Side-chain requirements of a minibinder directed at a Vibrio methyl-accepting chemotaxis protein

The target was a methyl-accepting chemotaxis protein from Vibrio, a member of the receptor family through which bacteria sense chemical cues. The sequence studied may represent only one domain. The binding site lay mainly along its helices, with a few residues contributed by loops.

Target sequence: MPQLPCKKLLLLLDVITEKSLQIAIVAAEQTVVSDDFSQRLNMIEQSGTELRSAVEETEQATRSLNQLSLELYQKIARFEVQ

The starting design was an 88-residue minibinder, with two helices joined by a loop, that could not be placed on the target with confidence.

Starting sequence: SIEELKKIAPELGPKTKIANEAFKAIKKAAEEVDKAAEKVQSGEPSDQVLKVAKKLLEALREVRKFIDGLKKALRDAIEEVDKEEAKS

Predicted starting complex, target first:
């Protein structure tokens, strides 16, 4: 039982890193070209609002992940001192 | 057992750092999308702003799914440590 959470954690971290970095790198290389100004402006405003909200939610989840990781580390370290 | 958890504790920092780096890269790209969207309002070309925004939303969804999974695994591990402490 104890090995299952540890192995799952390591596998998930590896998968997240590879896929997320590939997507972020490709997305950062994009350039902008306009054909249909009014229609695209409405779609951009909607997508921009969604993107900002998703970033904020993911930031909070990342902070929570950091807190849990630190909590586990500290608990293991305190158990070792005993 | 605690012995198995002790072997992974040194790896938690680097693995958590990798997740943070992935999020930071996505956040930085999202800021560039915001800047590009402002230029569209001033008449700049817009096709790739939408394409990049949609790709970043997909990336955030995948990162969020994996972060939630990692949080669950960490909570389970913390519960196990607490159970072992109660035995001693």
């Amino acid at each position: 039982m104890p090995q299952l959470p540890c192995k799952k954690l390591l596998l998930l971290l590896d998968v997240i890193t590879e896929k997320s970095l590939q997507i972020a790198i490709v997305a950062a290389e994009q350039t902008v070209v306009s054909d249909d100004f009014s229609q695209r402006l409405n779609m951009i405003e909607q997508s921009g609002t969604e993107l900002r909200s998703a970033v904020e939610e993911t930031e909070q989840a990342t902070r929570s992940l950091n807190q849990l990781s630190l909590e586990l580390y500290q608990k293991i370290a305190r158990f070792e001192v005993q | 057992s605690i012995e198995e958890l002790k072997k992974i504790a040194p790896e938690l920092g680097p693995k958590t750092k990798i997740a943070n780096e992935a999020f930071k890269a996505i956040k930085k790209a999202a800021e560039e999308v915001d800047k590009a969207a402002e230029k569209v309002q001033s008449g700049e070309p817009s096709d790739q702003v939408l394409k990049v925004a949609k790709k970043l939303l997909e990336a955030l969804r995948e990162v969020r799914k994996f972060i939630d999974g990692l949080k669950k695994a960490l909570r389970d591990a913390i519960e196990e440590v607490d159970k072992e402490e109660a035995k001693s």

Each design added a mutation to the best design so far, called the reference, and was compared with it. All structures and binding effects were predicted rather than measured, and experiments might show otherwise.

Design 1. With valine in place of binder Ile8, binding was expected to be on par with that of the starting design. The mutation shortened a branched hydrophobic side chain in the first helix. Neither residue gave a reliable binding mode, so there were no contacts to compare, and the starting design remained the reference.

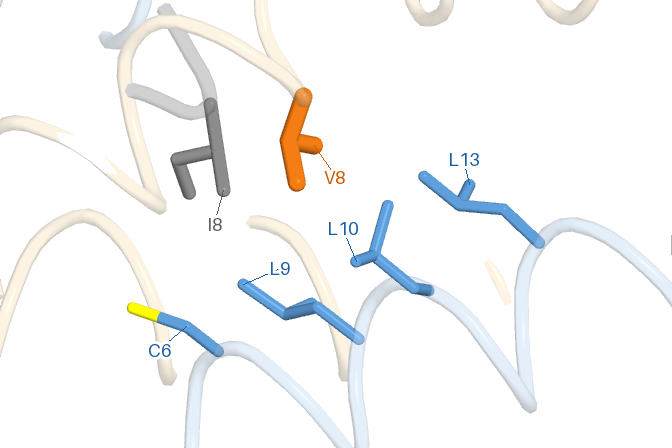
Valine (orange) in place of binder Ile8 (gray), with target Cys6, Leu9, Leu10 and Leu13 in blue. Throughout, dashed lines are the polar contacts of just the one model drawn; only those that persist from model to model count as bonds in the text.

Design 2. Asparagine in place of binder Asp76 seemed to help predicted binding. Exchanging a carboxylate for a neutral amide in the second helix gave a complex that could now be modelled with confidence. Asn76 itself made no consistent contact with the target, so direct interactions did not explain the gain. This design became the reference.

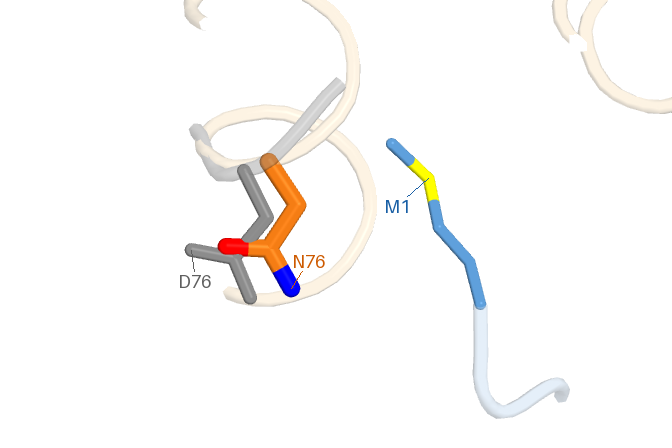
Asparagine in place of binder Asp76, with target Met1 and the earlier binder superimposed on the new pose.

Design 3. The predicted effect of phenylalanine in place of binder Leu70 was a decrease in binding. Leu70, in the second helix, had rested against target Leu65, whereas the variant had no dependable placement. A larger, rigid aromatic ring may have fitted poorly where the leucines met. Leucine was retained.

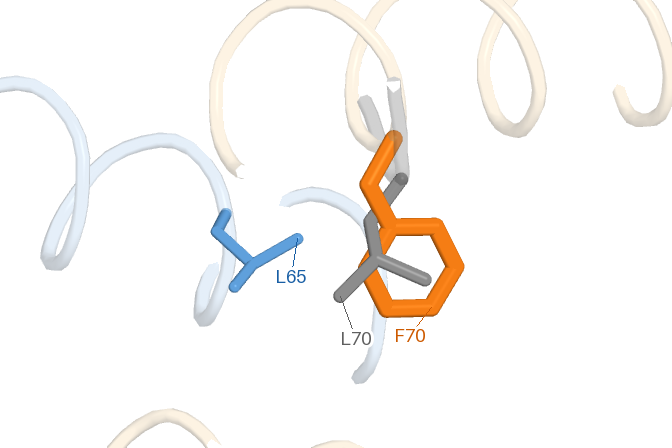
Phenylalanine in place of binder Leu70, superimposed on the earlier pose, with target Leu65.

Design 4. For the variant with leucine in place of binder Glu80, binding was expected to match that of the reference. The glutamate, in the second helix, had no stable partner on the target, and the leucine only grazed target Leu4 and Cys6. The binder also shifted, bringing its Glu62 against target Ile23. These contacts apparently offered no net benefit, and the mutation was not kept.

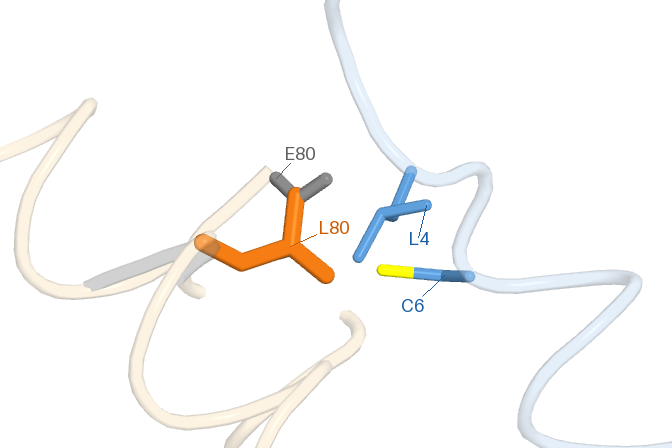
Leucine in place of binder Glu80, with target Leu4 and Cys6 and the earlier binder superimposed on the new pose.

Design 5. Leucine in place of binder Phe23 appeared to hurt modelled binding. From the first helix, the phenylalanine had lain across target Val55, Thr58 and Glu59; with leucine, the binder's position became uncertain. Hydrophobicity alone was seemingly insufficient, perhaps because the broad ring covered this stretch of helix more fully. Phe23 was retained.

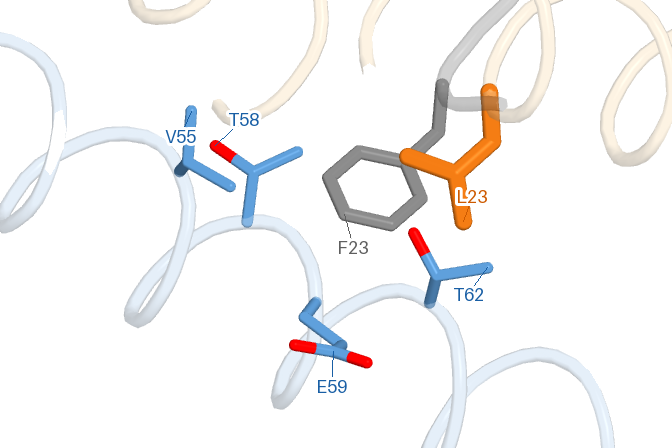
Leucine in place of binder Phe23, superimposed on the earlier pose, with target Val55, Thr58, Glu59 and Thr62.

Design 6. The computed effect of lysine in place of binder Ala25 was a decrease in binding. This first-helix alanine had made only glancing contact with target Leu13, and the variant with the long, charged side chain could not be positioned reliably. So marginal a contact did not account for the loss. The reference was unchanged.

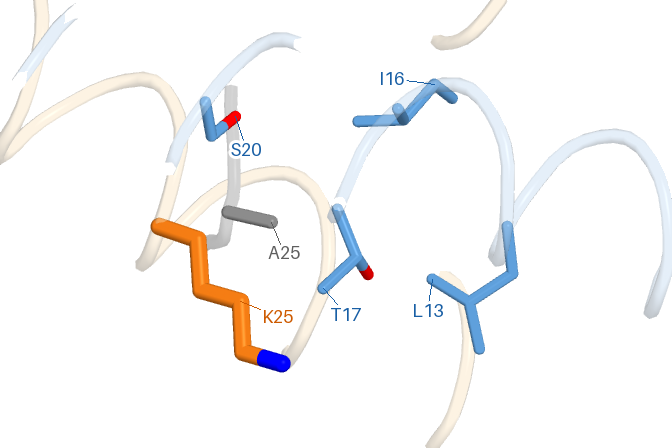
Lysine in place of binder Ala25, with target Leu13, Ile16, Thr17 and Ser20.

Design 7. With leucine in place of binder Ala19, binding was expected to be weaker than that of the reference. Ala19, in the first helix, had just reached target Leu65, and no well-defined complex emerged after the mutation. Although leucine suited that neighbour chemically, a light contact need not imply spare room, and the extra bulk may have crowded the interface. Alanine was kept.

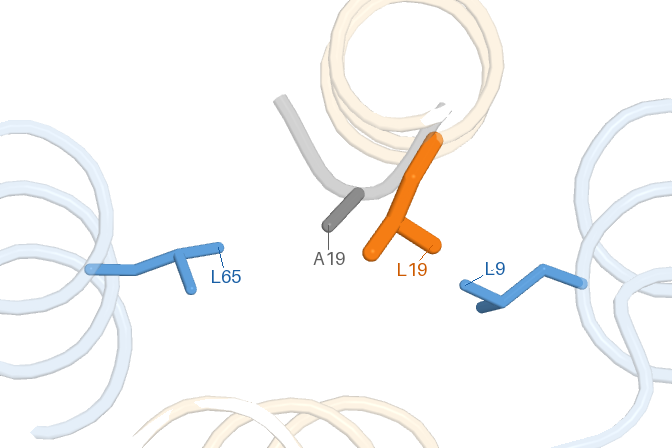
Leucine in place of binder Ala19, superimposed on the earlier pose, with target Leu9 and Leu65.

Design 8. Aspartate in place of binder Glu44 seemed to impair predicted binding. The glutamate, in the connecting loop, had brushed target Gln30, Thr31 and Phe37, while the variant lacked a convincing binding mode. Since the charge was conserved, shorter reach or altered loop geometry may have been responsible, although these faint contacts left the cause unclear. The mutation was discarded.

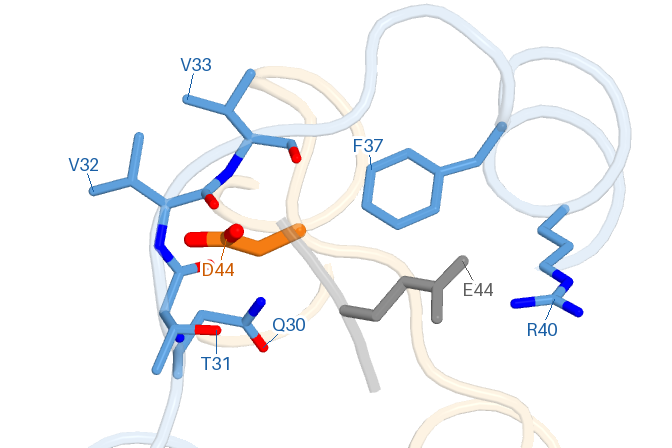
Aspartate in place of binder Glu44, superimposed on the earlier pose, with target residues including Gln30, Thr31 and Phe37.

Design 9. The predicted change in binding for arginine in place of binder Lys55 was negligible. The lysine, in the second helix, had lightly touched target Lys19; in a shifted complex, the arginine made similarly slight contact with target Ala27 and Gln30. The mutation preserved the positive charge and appeared merely to trade peripheral contacts, so the reference stood.

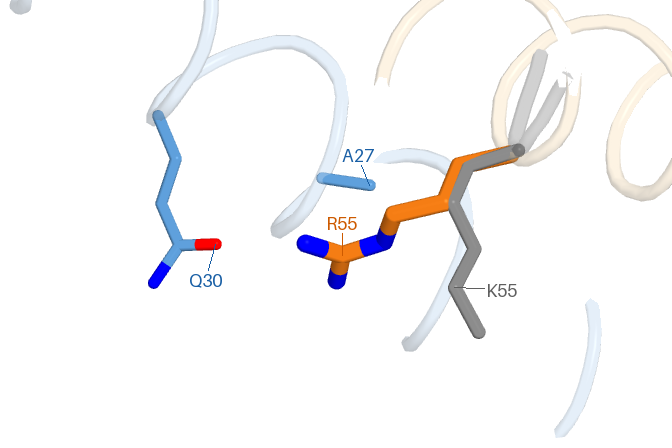
Arginine in place of binder Lys55, with target Ala27 and Gln30 and the earlier binder superimposed on the new pose.

Design 10. For the variant with glutamine in place of binder Ala53, binding was expected to be far stronger than that of the reference. The alanine, in the second helix, had scarcely reached target Ser47 and Leu51. Glutamine lay against Ser47 and formed hydrogen bonds to it and to the backbone of target Ile44. Binder Val49 also gained contact with Ile44, while binder Lys6 and Val33 lost their contacts with target Glu80 and Leu51, respectively. The longer side chain probably carried its amide to polar groups that a methyl group could not engage, outweighing those losses. This design, which also carried Asn76, became the reference.

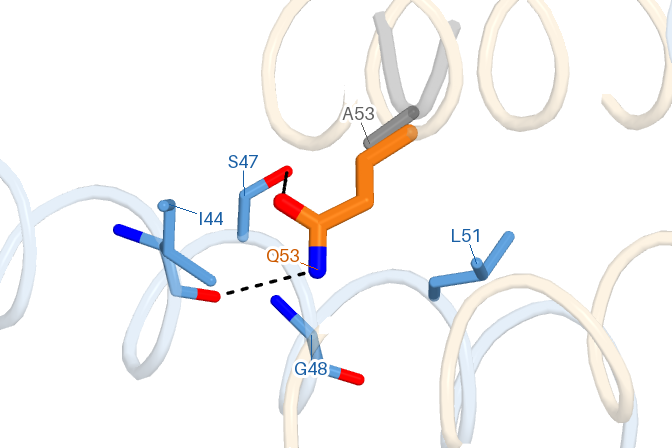
Glutamine in place of binder Ala53, with target Ile44, Ser47, Gly48 and Leu51.

Design 11. Proline in place of binder Val81 appeared to hurt modelled binding severely. Valine had leaned on target Lys75 from late in the second helix, and the variant could no longer be placed with confidence. Proline lacks the backbone amide hydrogen used in helical hydrogen bonding, so it probably distorted this segment as well as altering the contact. Valine was retained.

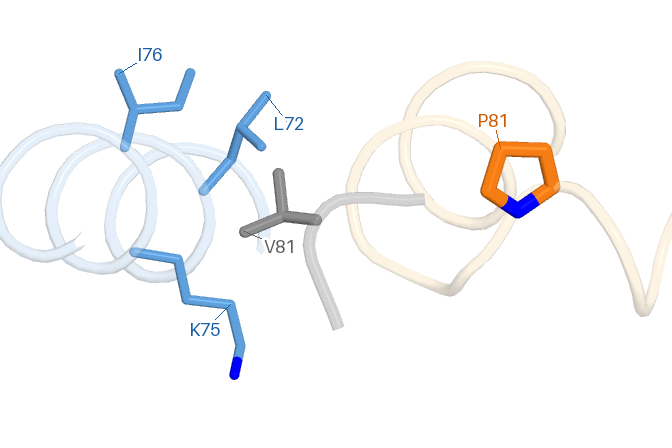
Proline in place of binder Val81, superimposed on the earlier pose, with target Leu72, Lys75 and Ile76.

Design 12. The computed effect of glutamine in place of binder Leu60 was a large decrease in binding. Leu60, in the second helix, had nestled against target Ala54, Val55 and Thr58, and its replacement left no reliable arrangement of the complex. This largely nonpolar patch presumably offered little compensation for stripping water from an amide. The mutation was rejected.

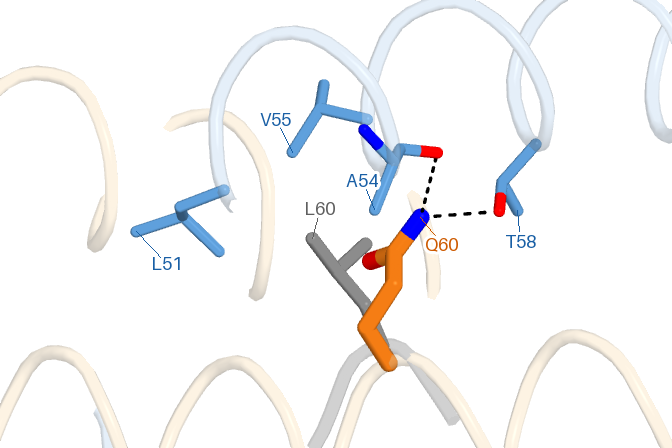
Glutamine in place of binder Leu60, with target Leu51, Ala54, Val55 and Thr58.

Design 13. With tyrosine in place of binder Asn20, binding was expected to be far weaker than that of the reference. The asparagine had hydrogen-bonded to target Asn66 from the first helix, whereas the variant had no settled position. Tyrosine can also form hydrogen bonds, but its bulky ring probably could not reproduce the geometry of the compact amide. Asn20 was kept.

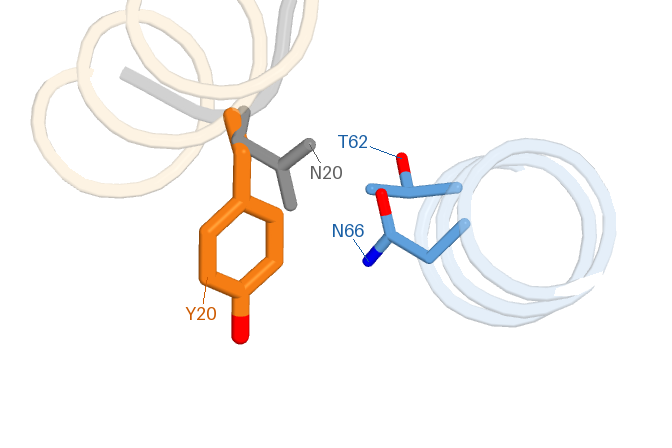
Tyrosine in place of binder Asn20, superimposed on the earlier pose, with target Thr62 and Asn66.

Design 14. Lysine in place of binder Ala25, now introduced alongside Gln53, seemed to help predicted binding. Where alanine had only skimmed target Leu13 and Ile16, lysine packed against Leu13, plausibly through its methylene groups. The same mutation had been unfavourable in design 6, which differed only in lacking Gln53. Its effect therefore depended on the background, perhaps because Gln53 held the binder in a position that accommodated the longer side chain. This design became the reference.

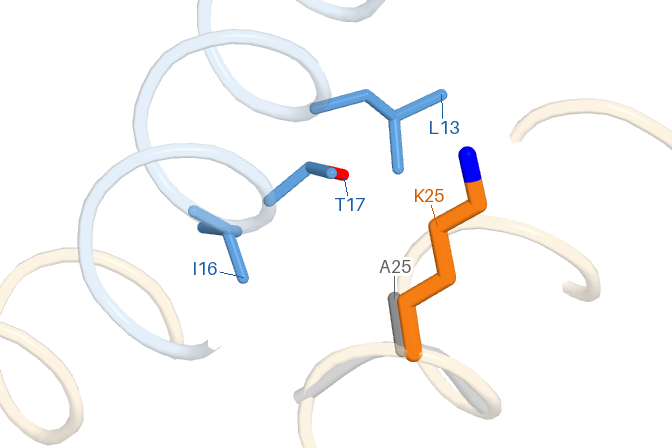
Lysine in place of binder Ala25, with target Leu13, Ile16 and Thr17.

Design 15. The predicted effect of methionine in place of binder Lys71 was a large decrease in binding. This second-helix lysine had hydrogen-bonded to target Ser64 while lying against Leu65 and Leu68. Methionine kept the same neighbours but lost the hydrogen bond, and the binder shifted, its Lys6 gaining contact and a salt bridge with target Glu80. That gain did not compensate, suggesting that the amino group of Lys71 mattered beyond nonpolar packing. Lysine was retained.

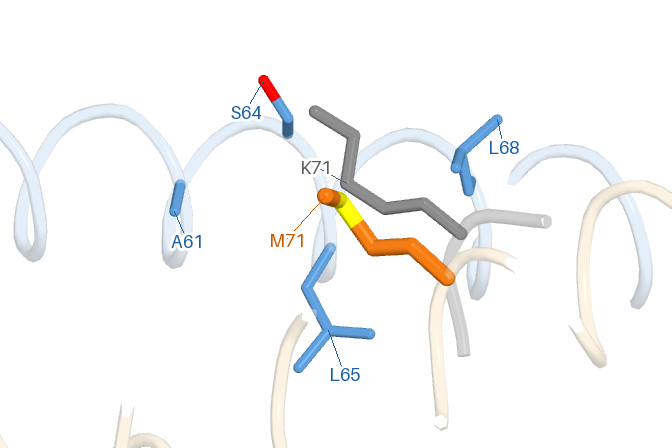
Methionine in place of binder Lys71, with target Ala61, Ser64, Leu65 and Leu68.

Design 16. For the variant with phenylalanine in place of binder Ala22, binding was expected to be comparable to that of the reference. The first-helix alanine already sat against target Leu9 and Leu13, and the ring extended this contact to Leu10. The hydrophobic patch apparently tolerated the bulk, but the contacts did not explain why it brought no benefit. The mutation was not carried forward.

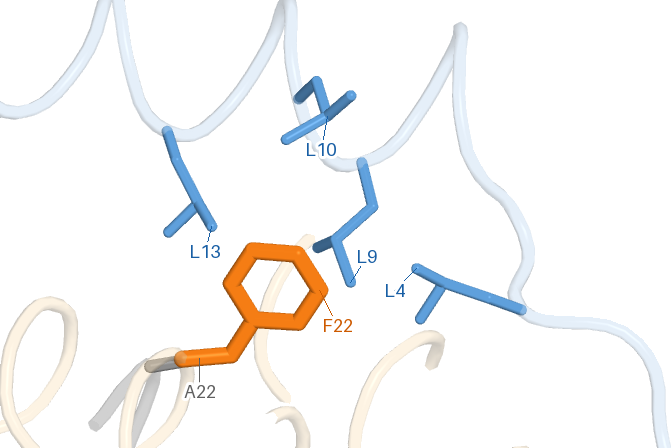
Phenylalanine in place of binder Ala22, with target Leu4, Leu9, Leu10 and Leu13.

The best design overall was design 14, which combined lysine in place of Ala25, glutamine in place of Ala53 and asparagine in place of Asp76. Its predicted binding was far better than that of the starting design, and its interface was modelled with confidence.

Final sequence: SIEELKKIAPELGPKTKIANEAFKKIKKAAEEVDKAAEKVQSGEPSDQVLKVQKKLLEALREVRKFIDGLKKALRNAIEEVDKEEAKS

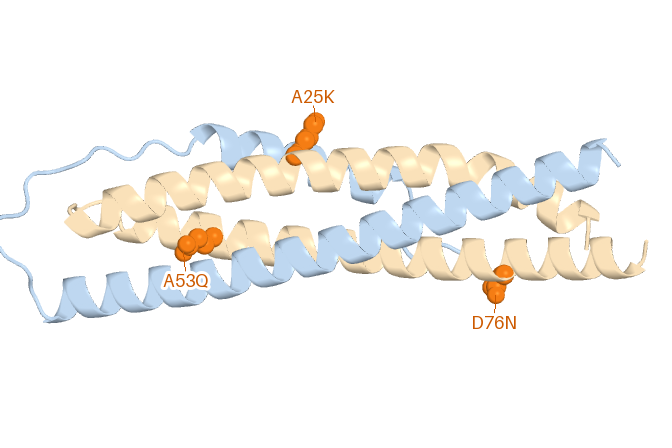
The whole final complex, with the target in pale blue, the binder in pale orange and the mutated side chains Lys25, Gln53 and Asn76 as orange spheres.

Taken together, the predictions favoured a binder that laid nonpolar side chains from both helices along the target. These included an aromatic ring at binder position 23 and leucine at 60, both against target Val55 and Thr58, with leucine at 70 and a small residue at 19 beside target Leu65. Binder Ile67, Leu74 and Ile78 extended this surface, and binder Lys27, Asp34 and Asp82 formed salt bridges with target Glu59, Arg52 and Lys75, respectively, although these further positions were not varied.

The predictions also favoured well-placed polar groups: glutamine at binder position 53 for target Ser47 and the Ile44 backbone, asparagine at 20 for target Asn66, and lysine at 71 for target Ser64. Lysine at 25 was favoured only alongside Gln53, while asparagine at 76 and glutamate at 44 were each preferred to aspartate for reasons the contacts left open. The changes to avoid, on this computed evidence, were added bulk at binder positions 19, 20 and 70, loss of the ring at 23, a polar amide at 60, loss of the hydrogen-bond donor at 71, and proline in the helix at 81.